A tryptophan sits exposed in a loop of this target, a broad, greasy surface with acidic and aromatic neighbors around it. What should a binder put against it, and against the strands alongside? The target is a polysaccharide deacetylase from Candidatus Kaiserbacteria, possibly just one domain of it, and the binder is a nanobody. Nothing here is measured in a laboratory: the structures are computed, and each effect is called from how a structure prediction model rates the interface.

Target sequence: MNSKGNYPNPKNSIKMIGSGKPAHLFGGKIPVTFGATYGFRAYTDSQSLSSGEVGFYIDEYDQGGNWISGKWLGGFTNKNVIDKAYAFTPTLESVKSIALQVYMTASSRGHVFIDNIEFFSR
Starting nanobody sequence: QVQLVESGGGLVQTGGSLRLSCAASGRTDRIRIMGWFRQAPGKEREFVSSINTGNGRTFYANSVKGRFTISRDNAKNTVYLQMNSLKAEDTAVYYCAAALTGYGPLNDPDEYYYWGQGTQVTVSS

The predicted pose of the binder on its target:
């Protein structure tokens, strides 16, 4: 078993490794309606993160799939194990899809496990 | 992958102007920030300017504000750096760079994921 992190479903498990370069994981686009609130949930184990930051970023796209903007939902600079849900409401009527990005800064060292990523609407 | 190719460098007199171009090709759909950095001999690479590909927001290093303008051709994945009122201290290799998020310290070269090979700008008296 990895460092205190749970691996309840290996298909959903992600290991982000700090290397002195930024690391990015891009999720798939999910269609959205302006005014509706969406969520994602993830189990995050940052107990082996020794410096830097890892976190979640929502990318917003227009009808043609062009990137409009992104919103930082939050990250971890400390050692932690957390199962957390995040809410997101599209910021503009022109937003027609969204996607999760996991971002680990270039200053990051160590690693982070992310598991059980789920998207849902409310 | 992404390729970044700079062009437009050269020799120019003090007070002159140059326009640099950076053409991006490949998986360019993930680029969030396009930036310019420069490196003079014996110095560390320093931030010059950046543009957000979604909303067009721009940033400039204090040393170039009012003289340099970054812009982007929406249709061609090409970023330009218009350099006016050039000074000897602007002599450097200019690098185009791309970041894959709009978050974090975007004047830090370590946060840029893709880099071009650079184009030389020489400003002579």
């Amino acid at each position: 078993m990895n460092s205190k992190g749970n691996y309840p479903n290996p298909k959903n498990s992600i290991k982000m490794i700090g290397s002195g370069k930024p690391a990015h994981l891009f999720g798939g686009k999910i269609p959205v309606t302006f005014g509706a609130t969406y969520g994602f949930r993830a189990y995050t184990d940052s107990q082996s993160l020794s410096s830097g930051e890892v976190g979640f970023y929502i990318d917003e796209y227009d009808q043609g799939g062009n990137w409009i903007s992104g919103k930082w939902l939050g990250g971890f600079t400390n050692k932690n194990v957390i199962d957390k849900a995040y809410a997101f409401t599209p910021t503009l009527e022109s937003v027609k899809s969204i996607a999760l990005q996991v971002y680990m800064t270039a200053s990051s060292r160590g690693h982070v496990f992310i598991d059980n990523i789920e998207f849902f609407s409310r | 992958q992404v390729q970044l190719v700079e062009s437009g460098g050269g020799l120019v007199q003090t007070g002159g102007s140059l326009r640099l171009s950076c053409a991006a090709s490949g998986r360019t759909d993930r680029i969030r920030i396009m930036g310019w950095f420069r490196q003079a001999p014996g110095k560390e690479r320093e931030f010059v300017s950046s543009i957000n590909t979604g909303n067009g927001r721009t940033f400039y290093a204090n040393s170039v504000k009012g003289r340099f303008t970054i812009s982007r051709d929406n249709a061609k994945n090409t970023v330009y750096l218009q350099m006016n009122s050039l000074k000897a201290e602007d002599t450097a290799v200019y690098y185009c760079a791309a970041a894959l998020t709009g978050y974090g310290p975007l004047n830090d070269p370590d946060e840029y994921y893709y880099w071009g090979q650079g184009t030389q700008v020489t400003v002579s008296s």

Numbering simply runs along each chain. The tryptophan is the target's W67. In the starting model, two binder residues rest on it: N52 in CDR2 and R32 in CDR1, which also forms a salt bridge with the target's D59 and a hydrogen bond to its Y61. R30, also in CDR1, lies on the target's F26. CDR3 covers the rest: L100 sits on H24 and F26, T101 and the binder's Y103 meet a cluster of target aromatics, and Y113 covers P22 and H24. Each step below changes the best design so far.

## Step 1: position 111

Q: The mutation is E to L at position 111, late in CDR3. The binder's E111 hydrogen-bonds to the target's Y103 and to the backbone of A106, and also touches T105. What happens when this charged residue becomes greasy?

A: The mutant ranks better, and L111 is carried forward. The new side chain makes only light contact with the target's P22 and Y103, while the binder's Y103 gains contact with E53 and its D110 with A106. Perhaps burying a charge costs more here than its hydrogen bonds repay.

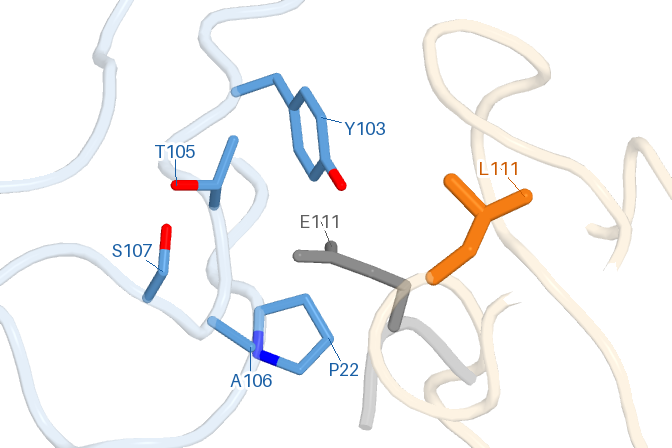
E111L, with the target's P22, Y103, T105, A106 and S107 in blue, the old side chain in gray and the new one in orange. In every panel, a dashed line is a polar contact in that particular model; some don't hold up in repeat predictions, and the text doesn't count them.

## Step 2: positions 54 and 113

Q: Two mutations come together: G to L at position 54 in CDR2, and Y to N at position 113 in CDR3. G54 lightly touches the target's W67 and I68, and Y113 covers P22 and H24. Can the design take both?

A: Predicted affinity falls sharply, so neither mutation is kept. The model no longer places either residue reliably. Added bulk at 54 and a lost aromatic ring at 113 are both plausible causes, but this pair cannot separate them.

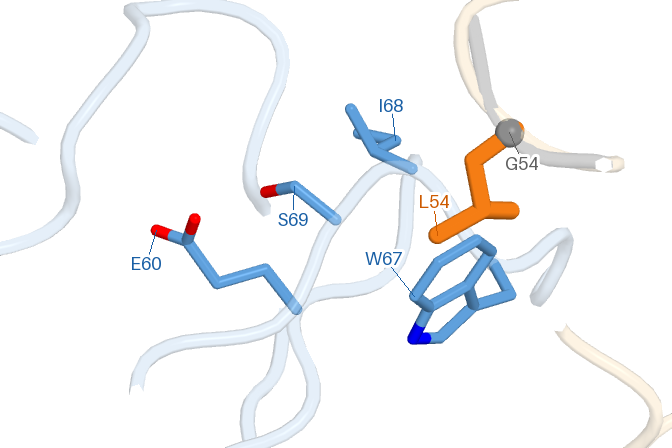
G54L, laid onto the earlier design's pose, beside the target's E60, W67, I68 and S69.

## Step 3: positions 101 and 105

Q: Now T to I at position 101 is paired with P to G at position 105, both in CDR3. T101 touches the target's H24, Y57 and Y103; P105 has no lasting contact with the target. Does the pair help?

A: Yes, it is computed to be favorable, and I101 and G105 both join the best design so far. I101 keeps the target's Y57 and Y103 but leaves H24. The binder's D110 gains a hydrogen bond to T105, while its Y103 loses those to E53 and W72. A greasier side chain probably suits the two tyrosines, though the share owed to G105 is unknown.

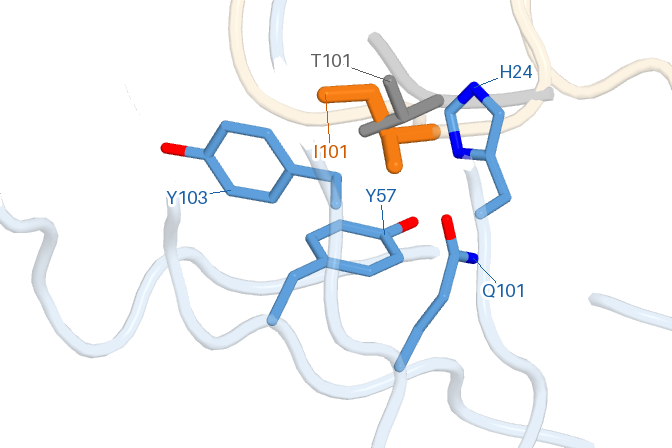
T101I, with the target's H24, Y57, Q101 and Y103.

## Step 4: position 100

Q: The mutation is L to F at position 100, in CDR3. L100 rests on the target's H24 and F26, and its backbone hydrogen-bonds to Q101. Would a ring do better among aromatics?

A: The ring ranks worse, and L100 stays. F100 keeps every one of those contacts, so they don't explain the drop. Elsewhere, the backbone link between the binder's G102 and the target's G70 disappears, as does contact between Y113 and K21. The larger ring may simply fit less well.

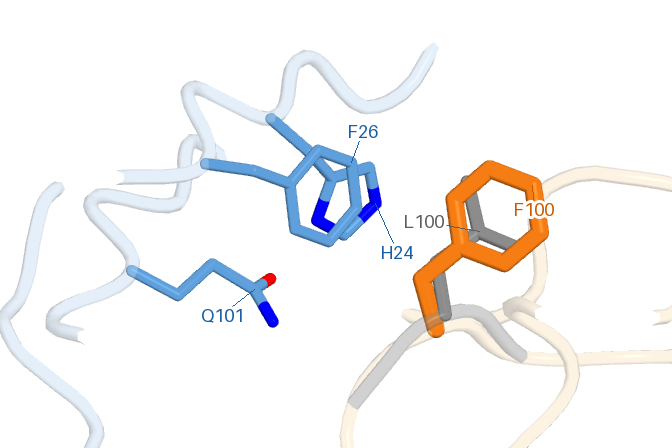
L100F, with the target's H24, F26 and Q101.

## Step 5: position 110

Q: What if D becomes I at position 110, near the end of CDR3? In the best design so far, D110 hydrogen-bonds to the target's T105 and S107 and lies against T105, A106 and S107.

A: This mutation is predicted to weaken binding greatly, and D110 is retained. I110 touches only A106, and L111 loses the target's Y103. The likely reason is polarity: isoleucine's side chain cannot form the hydrogen bonds that aspartate makes.

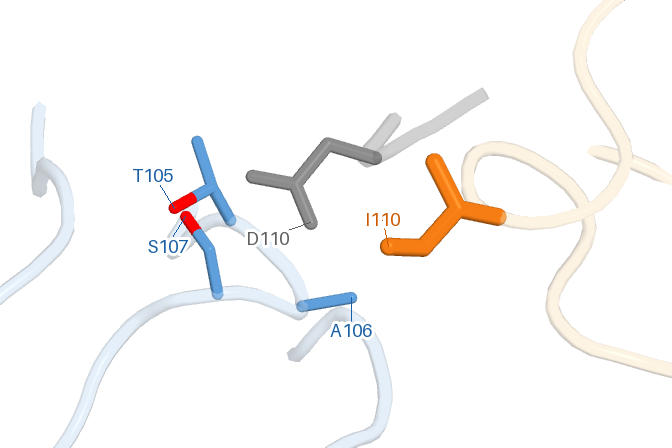
D110I, with the target's T105, A106 and S107.

## Step 6: position 32

Q: The next mutation is R to E at position 32, in CDR1. R32 holds the salt bridge to the target's D59, hydrogen-bonds to Y61 and covers W67. What does reversing its charge do?

A: The mutant ranks far lower, so R32 remains. The model finds no dependable placement for E32. Charge offers a simple explanation: glutamate and the target's D59 are both negative and should repel each other.

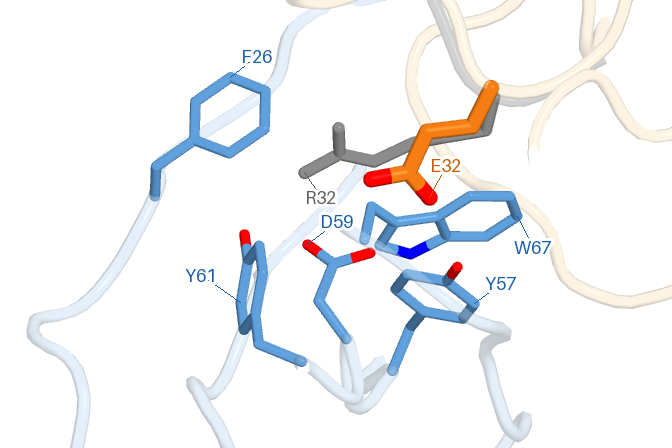
R32E, laid onto the earlier design's pose, with the target's F26, Y57, D59, Y61 and W67.

## Step 7: positions 32 and 113

Q: R to T at position 32 now comes with Y to I at position 113. R32 has the contacts just described, and Y113 reaches the target's K21, P22 and H24. Can a small polar residue and a greasy one without a ring take over?

A: They rank far worse together, and both are dropped. Neither new residue is placed with confidence. Threonine has no charge to pair with the target's D59, which probably matters, but the pair leaves the effect of I113 unresolved.

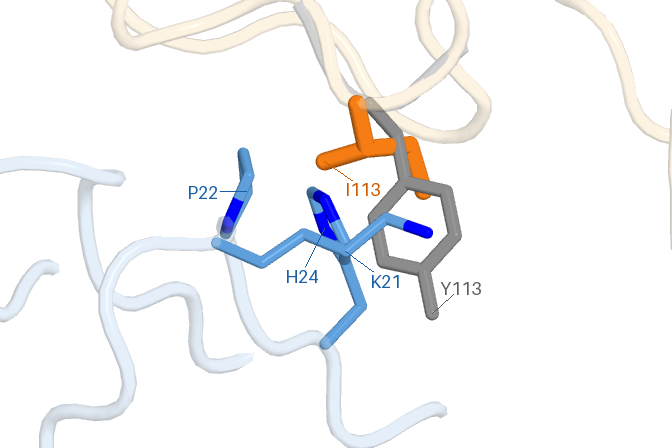
Y113I, laid onto the earlier design's pose, with the target's K21, P22 and H24.

## Step 8: position 101

Q: The mutation is I to Y at position 101. I101 sits against the target's Y57 and Y103. Would another tyrosine feel at home there?

A: Predicted affinity falls by a large margin, and I101 is kept. Yet Y101 touches H24, Y57 and the target's Y103, and adds a hydrogen bond to that tyrosine. Meanwhile G102 loses its link to the target's G70, and D110 its contacts with T105. The bigger, more polar side chain may disturb the loop, but the contacts alone don't settle it.

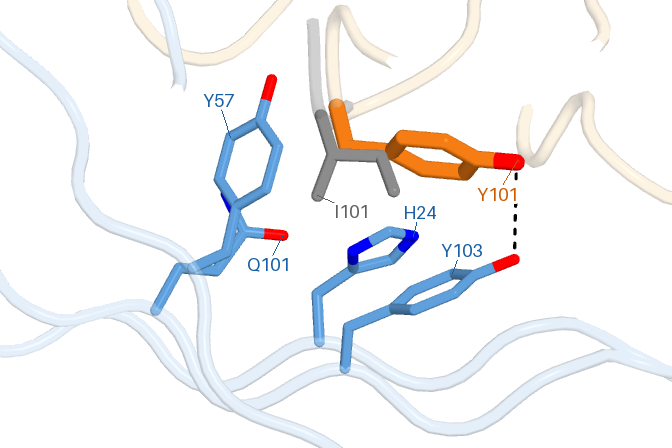
I101Y, with the target's H24, Y57, Q101 and Y103.

## Step 9: position 54

Q: Position 54 returns, this time with G to V alone. G54 makes slight contact with the target's W67 and I68. Is a modest greasy side chain welcome beside a tryptophan?

A: It is computed to be strongly unfavorable, so G54 stays. V54 does lie against W67, but the binder loses contact between I101 and the target's Y103, the backbone hydrogen bond from G102 to Y57, and contact between Y113 and K21. The added bulk probably shifts the rest of the interface.

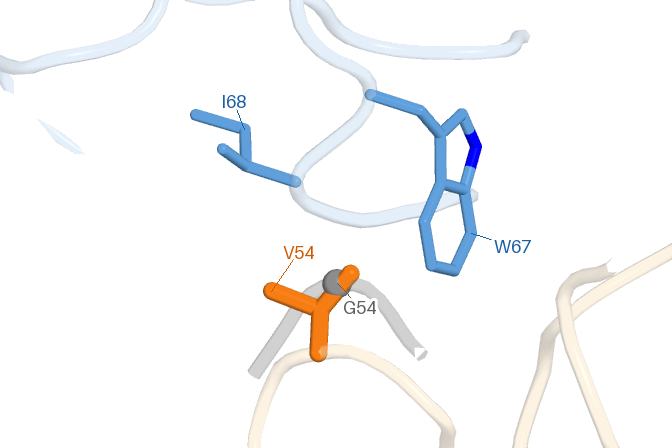
G54V, with the target's W67 and I68.

## Step 10: positions 54 and 101

Q: G to I at position 54 is joined by I to N at position 101. G54 barely meets the target's W67 and I68; I101 rests on Y57 and Y103. How does this pair fare?

A: It ranks far worse, and the best design so far is unchanged. Neither replacement has a trustworthy position. Bulk at 54 is a likely culprit, since valine alone does badly there, but how much N101 adds cannot be told.

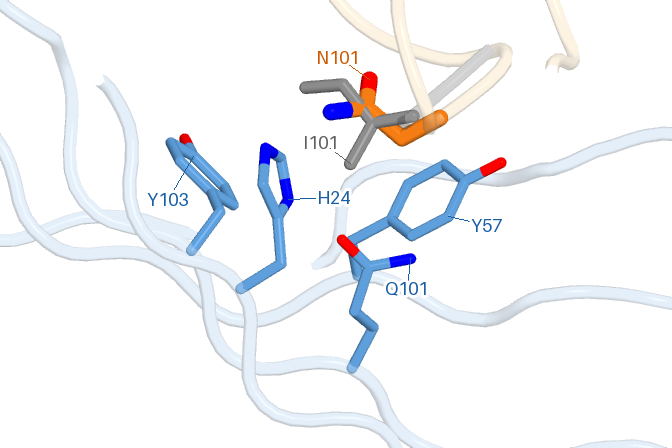
I101N, laid onto the earlier design's pose, with the target's H24, Y57, Q101 and Y103.

## Step 11: position 113

Q: Here only Y to F at position 113 is tried, removing one hydroxyl and keeping the ring. Y113 covers the target's K21, P22 and H24. Is the ring enough?

A: Not quite: the mutant ranks worse, though not drastically, and Y113 stays. F113 still covers P22 and H24 but leaves K21. The missing hydroxyl is the only chemical difference, so tyrosine's polar end probably helps.

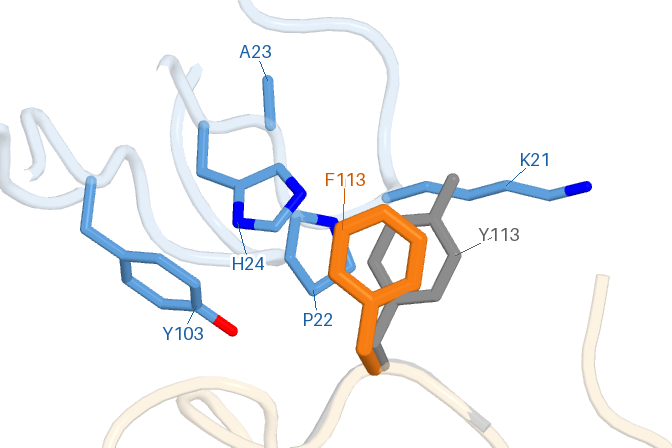
Y113F, with the target's K21, P22, A23, H24 and Y103.

## Step 12: position 54

Q: G to L at position 54 appears again, now without a partner. The glycine's light touch on the target's W67 and I68 is all there is to lose. Does leucine work alone?

A: It is predicted to weaken binding severely, and glycine is kept. The model gives L54 no settled place. As with valine, extra bulk is the probable problem, and this time no second mutation shares the blame.

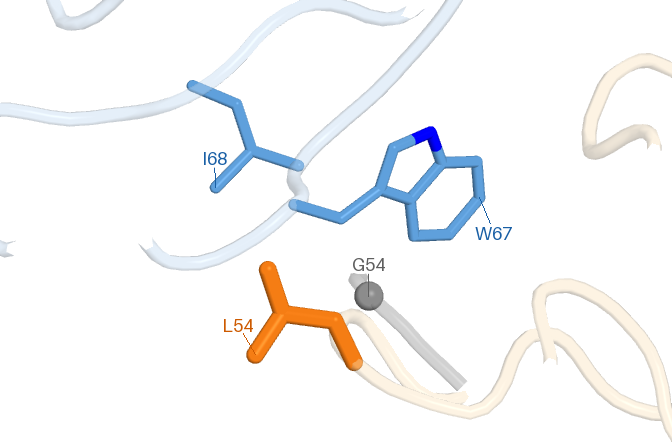
G54L, with the target's W67 and I68.

## Step 13: position 52

Q: Consider N to D at position 52, in CDR2. N52 lies against the target's W67. The two side chains are nearly the same size, so does the swap matter?

A: It matters a great deal: the mutant ranks far lower, and N52 stays. D52 has no reliable placement. With size almost unchanged, the new negative charge is the likeliest cause.

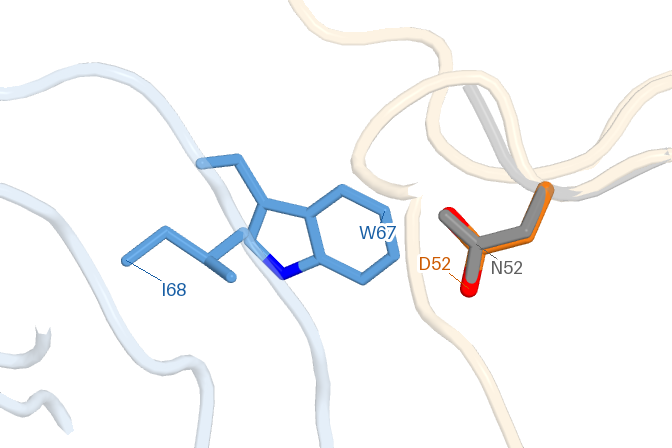
N52D, laid onto the earlier design's pose, with the target's W67 and I68.

## Step 14: position 102

Q: The mutation is G to A at position 102, in CDR3, adding a single methyl group. G102 uses its backbone to hydrogen-bond to the target's Y57 and G70. Is there room?

A: There seems to be, for the mutant ranks better and A102 is carried forward. It keeps the bond to Y57 and now touches W67. I101 gains H24 and Q101, and the binder's Y103 regains its hydrogen bond to E53. The links to G70 and from D110 to T105 vanish, as they do with Y101, so those losses alone need not sink a design. A small greasy contact with W67 probably helps.

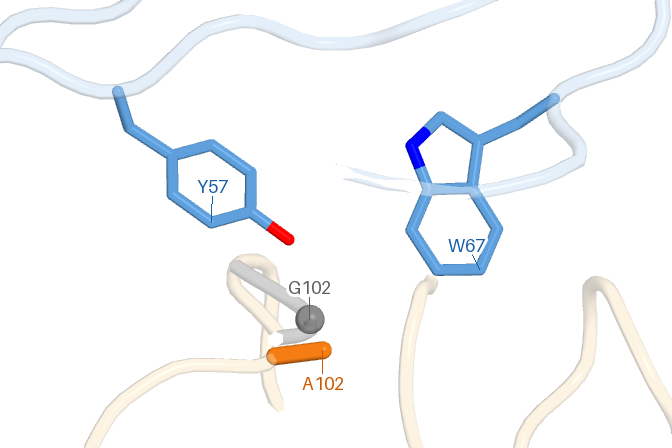
G102A, with the target's Y57 and W67.

## Step 15: position 53

Q: T to L at position 53, in CDR2, is next. T53 only grazes the target's W67. Does a larger, greasier residue gain anything?

A: Nothing noticeable: the mutation is computed to be neutral, and T53 stays. L53 grazes W67 just as lightly, which fits the level result.

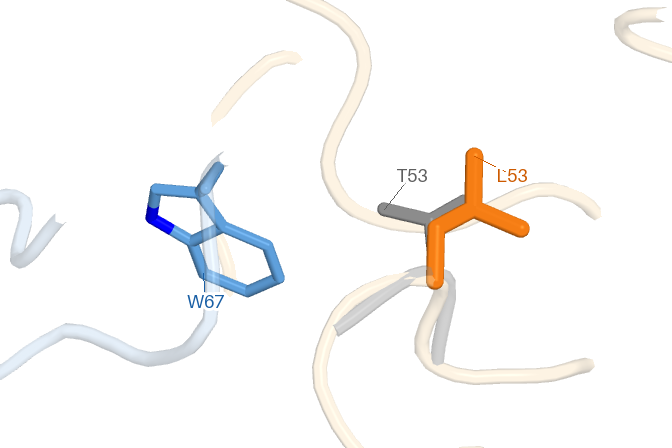
T53L, with the target's W67.

## Step 16: positions 53 and 103

Q: T to L at position 53 returns with Y to W at position 103. The binder's Y103 hydrogen-bonds to the target's E53 and W72 and rests on Y57, W72 and the target's own Y103. Can tryptophan replace it?

A: The pair ranks worse and is not kept. W103 still rests on the same three aromatics but loses both hydrogen bonds. Since L53 alone changes nothing, the drop probably belongs to W103, with lost polar contacts a fair explanation.

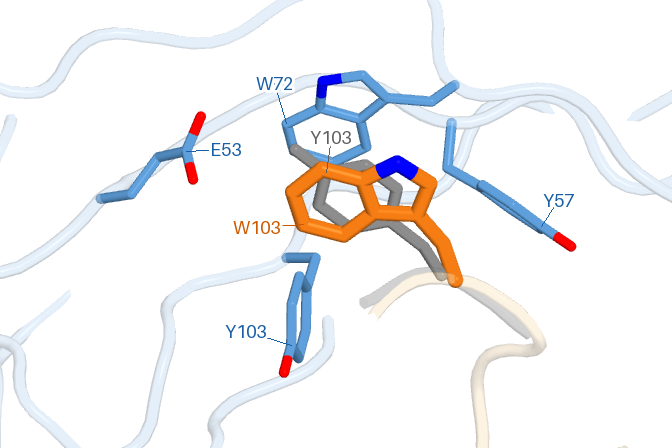
Y103W, with the target's E53, Y57, W72 and Y103.

## Step 17: positions 52 and 100

Q: N to M at position 52 is combined with L to T at position 100. N52 rests on the target's W67; L100 covers H24 and F26, with a backbone hydrogen bond to Q101. What do these swaps bring?

A: Predicted affinity drops heavily, and both are discarded. M52 still meets W67, and T100 even adds side-chain hydrogen bonds to H24 and Q101. But I101 loses H24 and Q101, and the binder's Y103 loses Y57. Threonine's smaller greasy surface may count against it, though the two mutations cannot be separated.

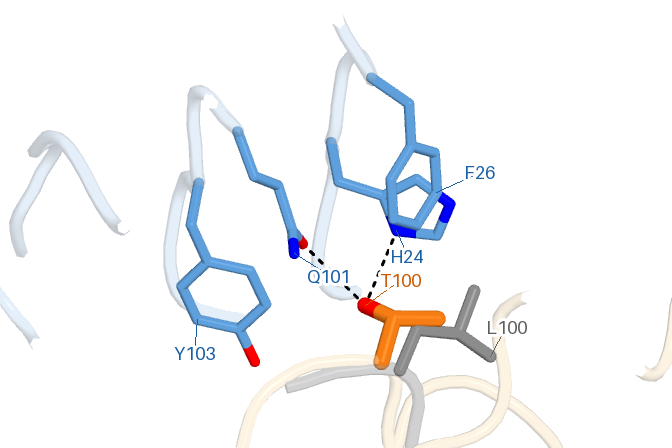
L100T, with the target's H24, F26, Q101 and Y103.

## Step 18: positions 30 and 32

Q: Finally, R to M at position 30 and R to F at position 32 replace both CDR1 arginines. R30 lies on the target's F26; R32 bonds to D59 and Y61 and covers W67. Can greasy residues do their work?

A: Together they rank far worse, so both arginines remain. Neither new side chain is placed reliably. F32 has no charge for the target's D59, a likely loss; the effect of M30 stays hidden behind it.

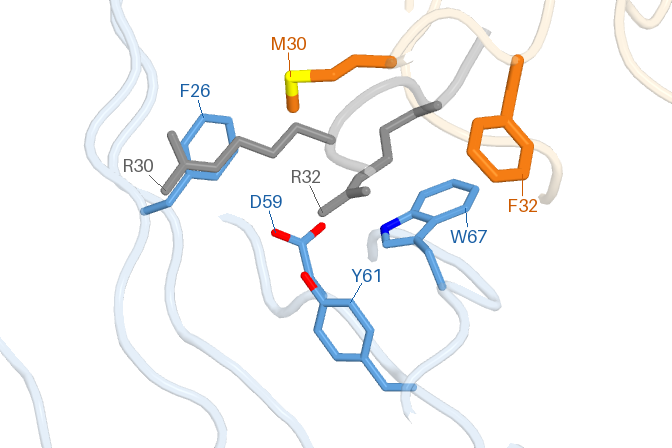
R30M and R32F, with the target's F26, D59, Y61 and W67.

## The overall best

The best design overall is the one from step 14, carrying I101, A102, G105 and L111. It ranks far better than the starting nanobody, and its interface is modelled with confidence.

Final nanobody sequence: QVQLVESGGGLVQTGGSLRLSCAASGRTDRIRIMGWFRQAPGKEREFVSSINTGNGRTFYANSVKGRFTISRDNAKNTVYLQMNSLKAEDTAVYYCAAALIAYGGLNDPDLYYYWGQGTQVTVSS

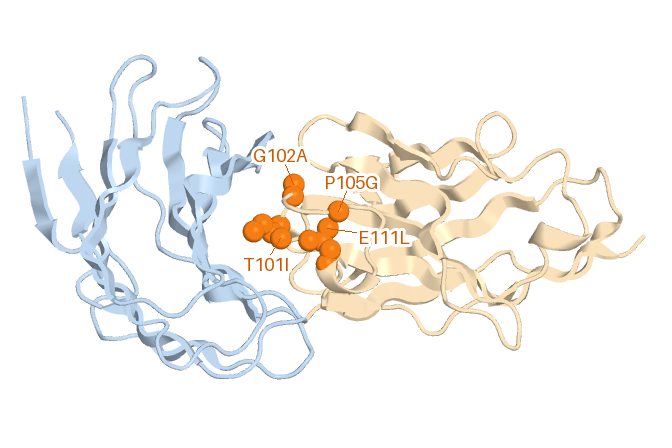
The whole final complex, with the target in pale blue, the binder in pale orange and the changed side chains as orange spheres.

## What this target wants from a binder

The predictions favor a positive charge facing the target's D59. R32 supplies it, and every replacement tried ranks far worse, although only glutamate is tested alone. Beside W67, they favor a neutral N52, a bare glycine at 54 and a small alanine at 102. Avoid a negative charge at 52 and bulk at 54; position 53 appears tolerant.

Against H24 and F26, L100 ranks above phenylalanine. For the target's Y57 and Y103, I101 suits better than tyrosine, while its advantage over threonine is entangled with the change to G105. The binder's Y103 and Y113 seem to work best as tyrosines, offering both a ring and a polar end. Keep D110, even though its hydrogen bonds to T105 are absent from the final model, and prefer leucine to glutamate at 111. R30 still lies on F26, but it is never tested alone, so its importance remains open.

The broader lesson is that more contacts do not guarantee a better prediction: Y101 and V54 both gain some and still rank far worse. At this site, the predictions favor matched charge, fitting size and an undisturbed CDR3.